Researcher: The target is a bacterial XRE family transcriptional regulator, possibly just one domain of it: MPTSKRPASDARKVFGIRLREARWERDLTLEDVAEKADMNWSYIAQVERGERNVSIDNLAALADAVDMALPDLLQPLPAGTDDQKTQAVSKKKKQTNG

The starting design is a nanobody: EVQLQESGGGLVQAGGSLRLSCAASGRAFSDYIMGWFRQAPGKEREFVAEISTSGRITYYADSVKGRFTISRDNAKNTVYLQMNSLKPEDTAVYYCAAIDRRDPDDLYWGQGTQVTVSS

Predicted structure:
Amino acid sequence: MPTSKRPASDARKVFGIRLREARWERDLTLEDVAEKADMNWSYIAQVERGERNVSIDNLAALADAVDMALPDLLQPLPAGTDDQKTQAVSKKKKQTNG
Amino acid sequence: EVQLQESGGGLVQAGGSLRLSCAASGRAFSDYIMGWFRQAPGKEREFVAEISTSGRITYYADSVKGRFTISRDNAKNTVYLQMNSLKPEDTAVYYCAAIDRRDPDDLYWGQGTQVTVSS
Repeated sequence: MPTSKRPASDARKVFGIRLREARWERDLTLEDVAEKADMNWSYIAQVERGERNVSIDNLAALADAVDMALPDLLQPLPAGTDDQKTQAVSKKKKQTNG
Repeated sequence: EVQLQESGGGLVQAGGSLRLSCAASGRAFSDYIMGWFRQAPGKEREFVAEISTSGRITYYADSVKGRFTISRDNAKNTVYLQMNSLKPEDTAVYYCAAIDRRDPDDLYWGQGTQVTVSS
């Protein structure tokens, strides 16, 4: 593998953001996804932050846990737009979760 | 907003024990997953232990399993780290962390407490 061209983060960051969006849209906590995916929530949190090199089987399990097809969670992010959507969903979550 | 304050650090001989405490301000403590991290001089901050919102599930770094125990008291808004069989390699500043169970980027850190283990 060409190591100088493989940013550890591009696919990790895309999946993490998409996973979080899907989870938030379904009003699921890290603990809810952990139960469905049979994974600990610290691992899922690291995945959502783009900090883990995730096996394809774990990616598939996480996609199933949030009722998404895996390719949909790997769609490239438009610059800036998904950050705004993610922040807006987080604000809405705090307003509704009180 | 969550504010975290660690206490209980100090100097201890190898083989000894310390108990760290982390007091959280805020009414939402029970919504946070709590953890302990540490940073030795010249090293990156590393994970030590974490505990679920209810306190029923814990997770530990391999380097501390069997020696450290994390616990929480939600009535007192406090998380603890019992550190036994301390080694010089455990010398670090220990940080308490609170992570929102819904938004892992909603992460708060304490100021840290120094633990020094002398040989």

How does it sit on the target?

Modeller: Every structure and outcome here is computed, with binding judged from predicted complexes rather than measured. Numbering runs sequentially along each chain, without an antibody scheme.

The binder's I33 in CDR1 and E50 and S52 in CDR2 pack against target W41. Also in CDR2, E50 hydrogen-bonds to target S42, T53 hydrogen-bonds to target E31, and Y59 rests on target N40. CDR3 makes three salt bridges: R101 to target E31, R102 to target D27 and D105 to target R20. Its D103 lies against target W24, and P104 against target R20 and A45.

Researcher: In what direction, if any, would I57L+R102K+D103N+D105G move binding?

Modeller: Downward, by prediction, and the mutant has no reliable pose. In the parent, I57 only grazes target W41, but the other three sit together in CDR3 and cover target R23, W24, D27 and R20. Glycine cannot replace the D105 salt bridge, though the blame can't be assigned among four mutations.

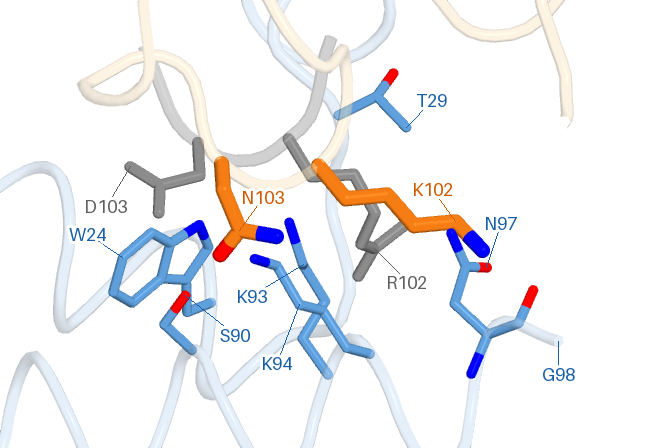
R102K and D103N laid onto the parent's pose near target W24 and T29, with old side chains gray, new ones orange and target residues blue. Each close-up shows one of several predicted models, with close polar atoms joined by dashes; some don't hold up in repeat predictions, and the text doesn't count them.

Researcher: Comment on whether S52M+R102A favours or disfavours binding.

Modeller: It disfavours predicted binding, leaving the placement uncertain. Alanine has no charge to pair with target D27, and methionine needs more room than serine beside target W41. Either could be responsible.

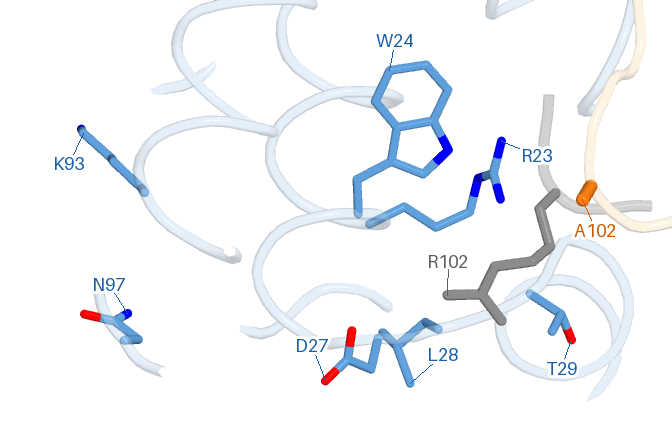
R102A with target R23, W24 and D27.

Researcher: Is binding better after T53K+I57V+R102V+D106I, or not?

Modeller: Not better. It's predicted to be worse, with no dependable complex. I57 and D106 contribute little contact in the parent. The likelier costs are removing the T53 hydroxyl beside target E31 and the R102 charge beside target D27.

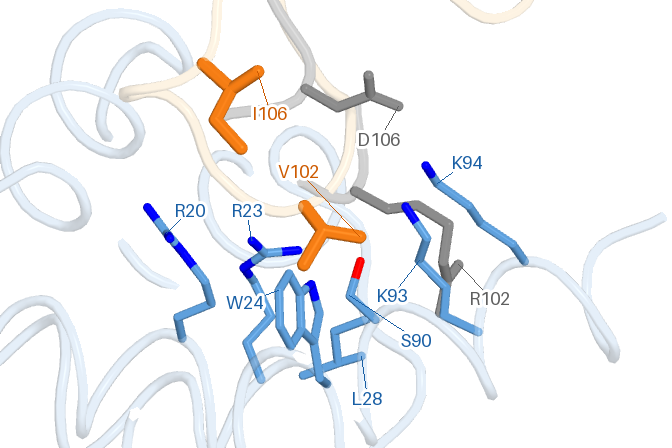
R102V and D106I laid onto the parent's pose near target R20, R23 and W24.

Researcher: I'm worried D103G might wreck binding. Should I be?

Modeller: Yes, binding is predicted to worsen, and the pose becomes doubtful. Glycine removes the side chain lying against target W24. It also frees the backbone, which may loosen the CDR3 stretch that presents two salt bridges on either side.

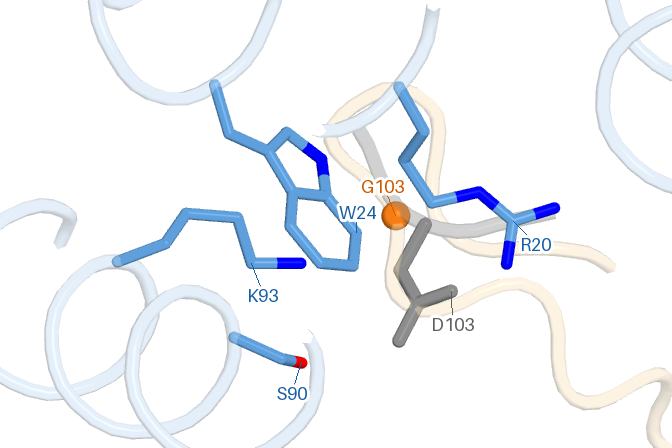
D103G laid onto the parent's pose near target R20 and W24.

Researcher: Does I33Y+E50M+I51L+D105Y improve complementarity at the interface?

Modeller: No, modelled binding worsens and no clear pose emerges. I33, E50 and, lightly, I51 all meet target W41, where a tyrosine may be too bulky. The mutant also gives up the carboxylates that bond to target S42 and R20, so several causes are possible.

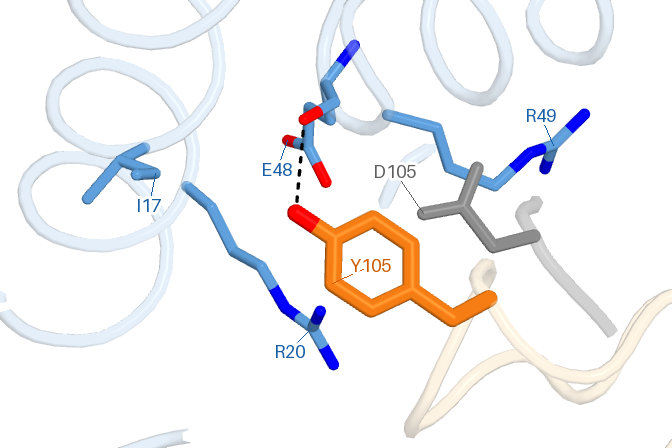
D105Y with target R20, E48 and R49.

Researcher: In terms of binding, is R102V+P104E an improvement or a regression over the parent?

Modeller: A predicted regression, without a trustworthy placement. Valine cannot form the bridge to target D27. Glutamate replaces a rigid proline ring, packed on target R20 and A45, with a flexible, charged side chain. The two effects can't be separated.

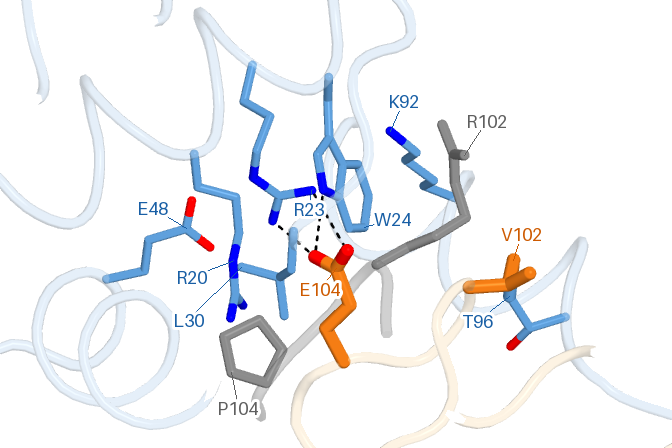
P104E and R102V with target R20, R23, W24 and E48.

Researcher: Which way, if any, would D103E move binding?

Modeller: Downward in the prediction, with the pose unresolved. The charge is the same and the side chain is just one methylene longer. Since glycine also does worse, I infer that aspartate's particular size and shape suit this spot by target W24, or help shape the loop.

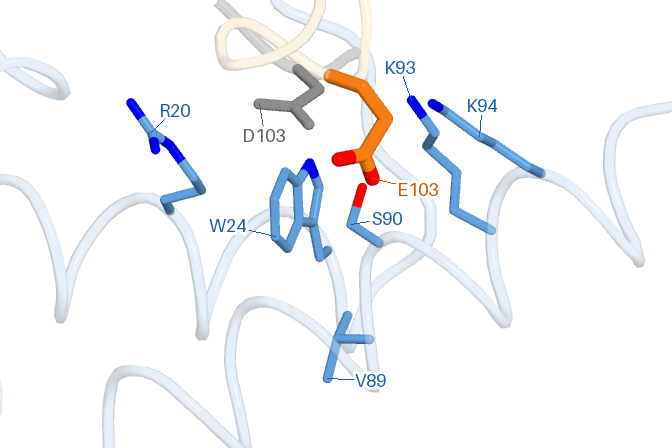
D103E laid onto the parent's pose near target R20 and W24.

Researcher: Does E50Y+D106R favour or disfavour binding?

Modeller: It disfavours binding in the model, which cannot place it securely. E50 packs on target W41 and S42 and hydrogen-bonds to the serine, an arrangement a large ring may not reproduce. D106 has no persistent contact, but reversing its charge could also disturb CDR3.

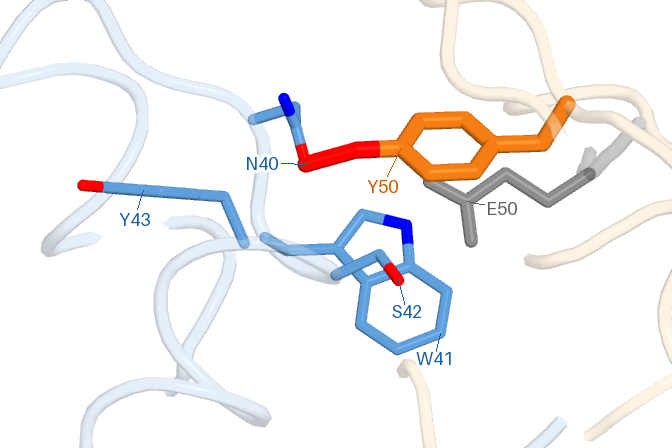
E50Y with target N40, W41, S42 and Y43.

Researcher: Is binding better after I99L+P104L?

Modeller: No, it's predicted to be worse, and the docking is uncertain. I99 in CDR3 has no regular target contact in the parent, whereas P104 sits on target R20 and A45. Losing proline's backbone constraint is a plausible cost, but this pair doesn't isolate it.

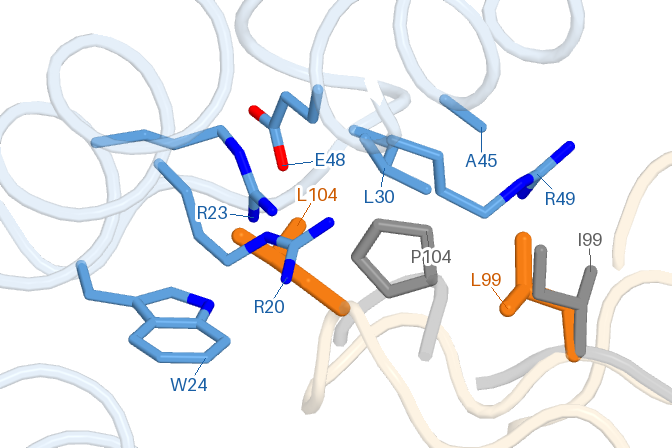
P104L and I99L laid onto the parent's pose near target R20, L30 and A45.

Researcher: Should I worry that I51V+S54D might wreck binding?

Modeller: No, it is expected to enhance binding, and this mutant becomes the parent. Both positions are in CDR2. V51 brushes target W41 as isoleucine did, and neither serine nor aspartate at 54 holds a contact. Farther away, the binder's P104 gains packing on target E48. That hints at a small shift in seating, but the local contacts don't explain the gain.

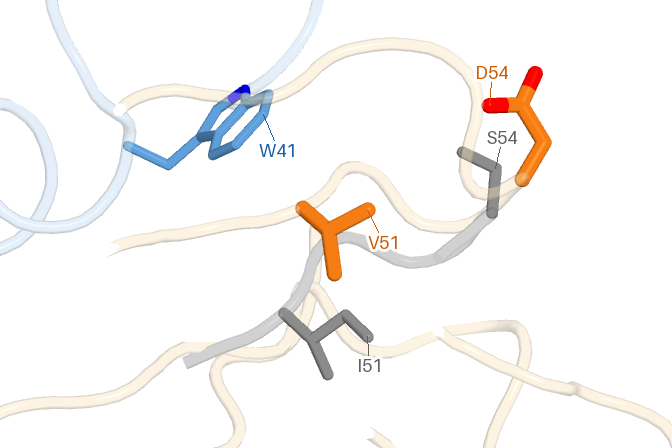
I51V and S54D with target W41.

Researcher: Does D105Q improve complementarity with the target?

Modeller: No, predicted binding worsens sharply, and no credible pose remains. In this parent, D105 bridges to target R20 and packs on target R49. Glutamine is polar but neutral and longer, so this single mutation suggests that a compact negative charge matters beside those two arginines.

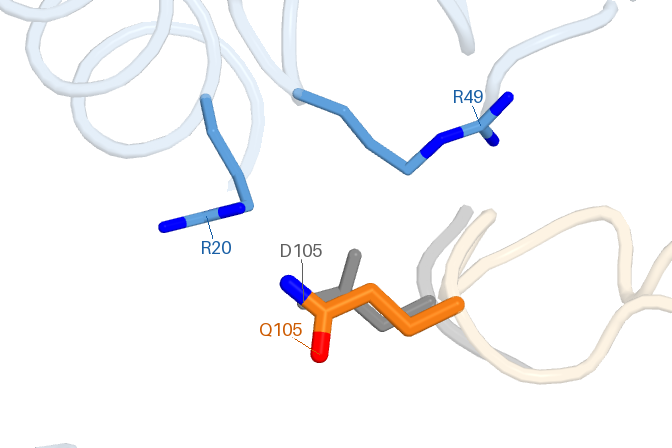
D105Q with target R20 and R49.

Researcher: Is S52T+Y59F+D100K+D105M an improvement or a regression?

Modeller: A large predicted regression, with no settled complex. Threonine adds a branch beside target W41, phenylalanine drops the hydroxyl now bonded to the backbone of target M39, and D100K reverses a charge that skims target L30. D105M removes the acid facing target R20, which may be enough by itself, judging from D105Q.

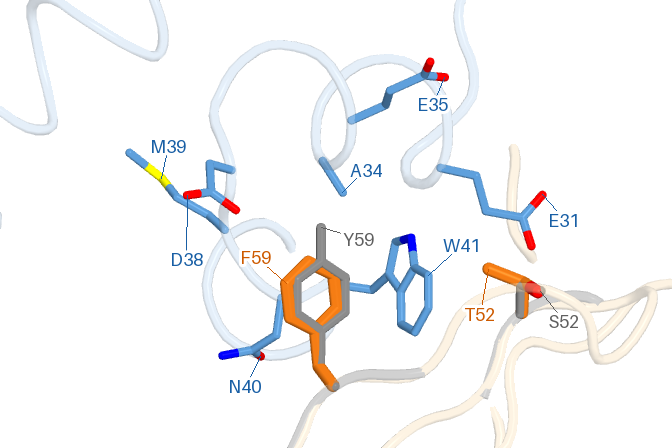
Y59F and S52T laid onto the parent's pose near target M39, N40 and W41.

Researcher: In what direction, if any, would I99L move binding?

Modeller: Strongly upward, by prediction, so it is carried into the parent. Isoleucine here packs on target S42, while leucine reaches target L30, W41 and A45. Moving the branch one carbon outward apparently fits the side chain into that hydrophobic patch. The same mutation did worse alongside P104L, which casts suspicion on the proline replacement, although the parent was different then.

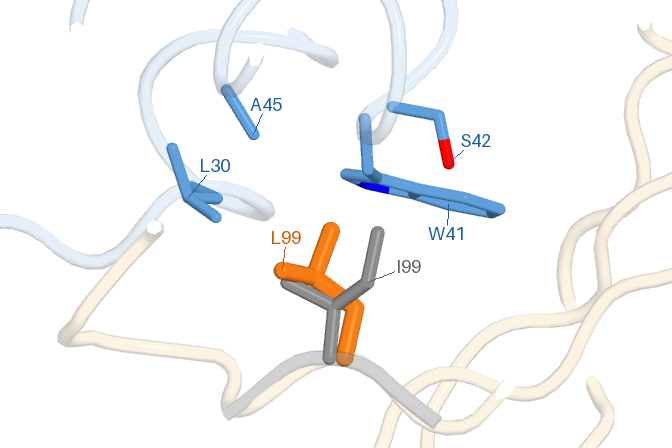
I99L with target L30, W41, S42 and A45.

Researcher: Comment on whether A28G+I57R+Y59F+R101K favours or disfavours binding.

Modeller: It favours predicted binding, and all four join the parent. R57 keeps the packing on target W41 and extends to target E35, where its charge may help, though no salt bridge is seen. F59 loses tyrosine's hydrogen bonds to the backbone of target A34 and M39, but keeps packing on target M39, N40 and W41 and adds D38.

K101 gives up the salt bridge to target E31 while retaining the packing on target T29 and the backbone bond to target L30. Position 28 in CDR1 has no lasting contact either way. No single mutation can take the credit, but the lost polar bonds are evidently dispensable in this combination.

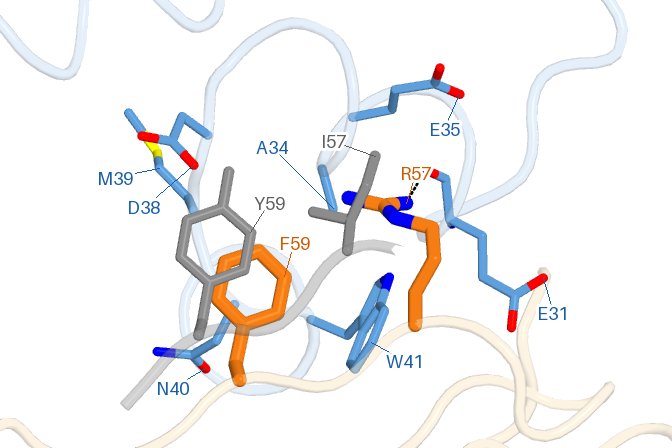
Y59F and I57R with target E35, D38, M39, N40 and W41.

Researcher: Is binding better after D31Q+R57Y+F59Y+L107T, or not?

Modeller: Not better. It's predicted to be much worse. Y57 still packs on target W41 but loses target E35. Y59 regains a hydrogen bond to the backbone of target M39 and loses target D38. The binder's position 31 stays out of steady contact, and 107 only skims target R49 before and after. The lost contacts along that acidic edge may matter, and the restored hydrogen bond doesn't rescue the mutant.

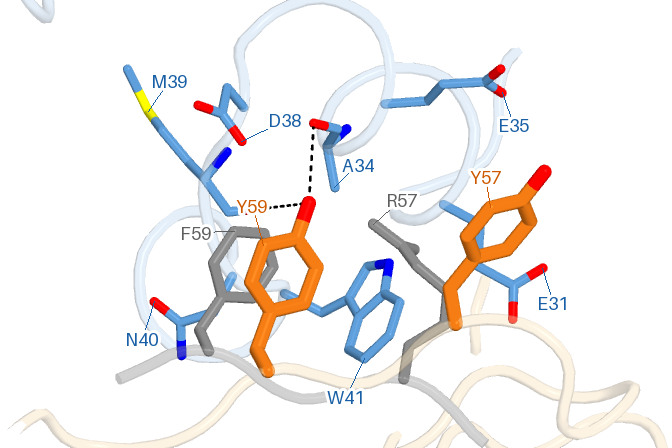
F59Y and R57Y with target E35, D38, M39 and W41.

Researcher: I'm worried Y32T+S52A+R57P+L107I might wreck binding. Should I be?

Modeller: Yes, the predicted loss is large, and the binder has no convincing position. Y32 and L107 make little contact in the parent, while S52 and R57 both pack on target W41. Proline cannot match arginine's reach to target E35 and may distort CDR2, though it isn't tested alone.

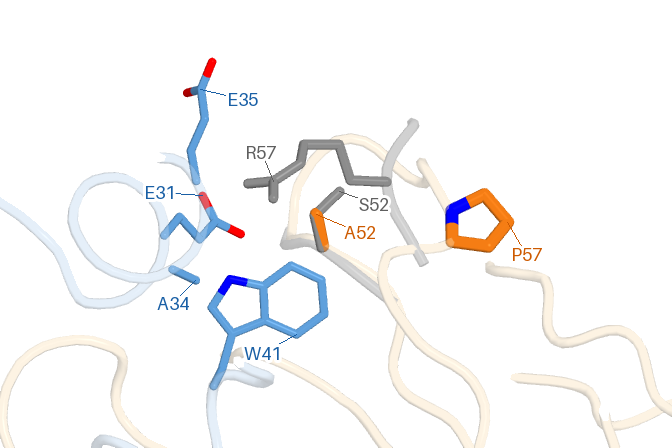
R57P and S52A laid onto the parent's pose near target E35 and W41.

Researcher: Does K101W improve complementarity at the interface?

Modeller: No, computed binding is far worse, with no reliable pose. K101 lies on target T29, and its backbone bonds to the backbone of target L30. Arginine makes those contacts too, so I infer that a long, flexible, positive side chain suits this place near target E31 better than a bulky neutral ring.

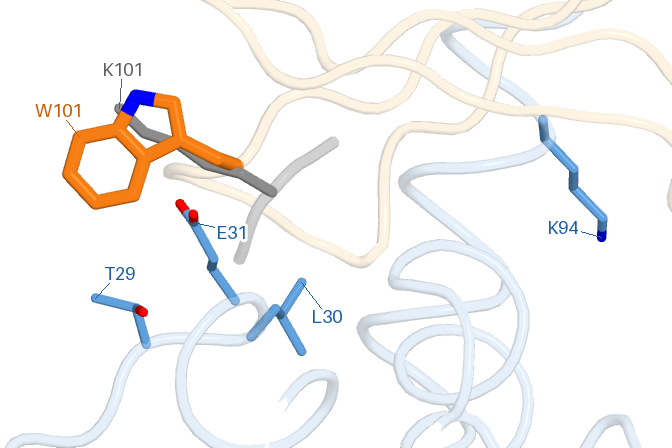
K101W with target T29, L30 and E31.

Researcher: For binding, is T58S an improvement or a regression over the parent?

Modeller: Neither. It's predicted to perform about on par, and the parent keeps T58. Both side chains make only glancing contact with target W41, so threonine's extra methyl group seems to matter little.

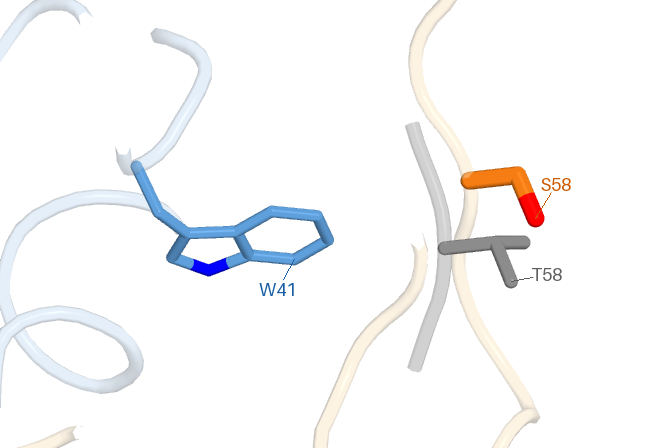
T58S with target W41.

Researcher: Which way, if any, would K101L+L107G move binding?

Modeller: Steeply downward in the prediction, leaving the complex ill-defined. Leucine is shorter than lysine and neutral, consistent with the apparent preference beside target T29 and E31. L107 merely brushes target R49, but glycine there could loosen CDR3, so the cause stays unresolved.

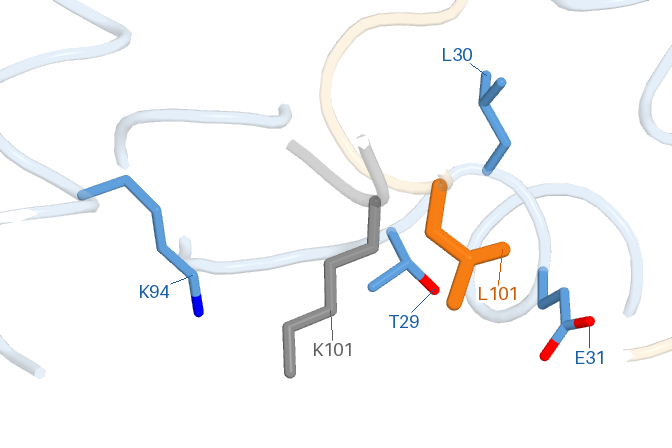
K101L with target T29, L30 and E31.

Researcher: Which design comes out best overall?

Modeller: The one carrying A28G+I51V+S54D+I57R+Y59F+I99L+R101K: EVQLQESGGGLVQAGGSLRLSCAASGRGFSDYIMGWFRQAPGKEREFVAEVSTDGRRTFYADSVKGRFTISRDNAKNTVYLQMNSLKPEDTAVYYCAALDKRDPDDLYWGQGTQVTVSS

Its predicted binding is far better than the starting design's, and its modelled interface is confident.

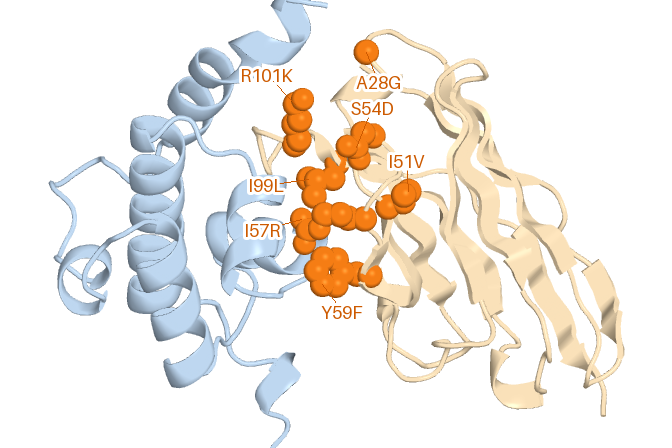
The whole final complex, with the target pale blue, the binder pale orange and side chains that differ from the start as orange spheres.

Researcher: So what does this target want from a binder?

Modeller: The predictions favour close packing around target W41, supplied by the binder's I33, E50, S52, R57, F59 and L99. The clearest single gain is leucine at 99, which also meets target L30 and A45. Position 59 takes an aromatic ring that needn't carry a hydroxyl, and arginine at 57 reaches target E35, though both come from a combined mutant. E50 and T53 supply hydrogen bonds to target S42 and E31.

In CDR3, the predictions favour lysine or arginine at 101 along target T29 and L30, and arginine at 102 against target D27. Next come aspartate at 103, which packs on target K92 in the final model, proline at 104 on target R20, A45 and E48, and aspartate at 105 beside target R20 and R49.

Single mutations argue against neutralising D105, resizing D103 or putting a bulky aromatic at 101. Replacing E50, S52, R102 or P104 also looks unfavourable, but that evidence comes only from combinations. Serine at 58 is tolerated, with no predicted benefit.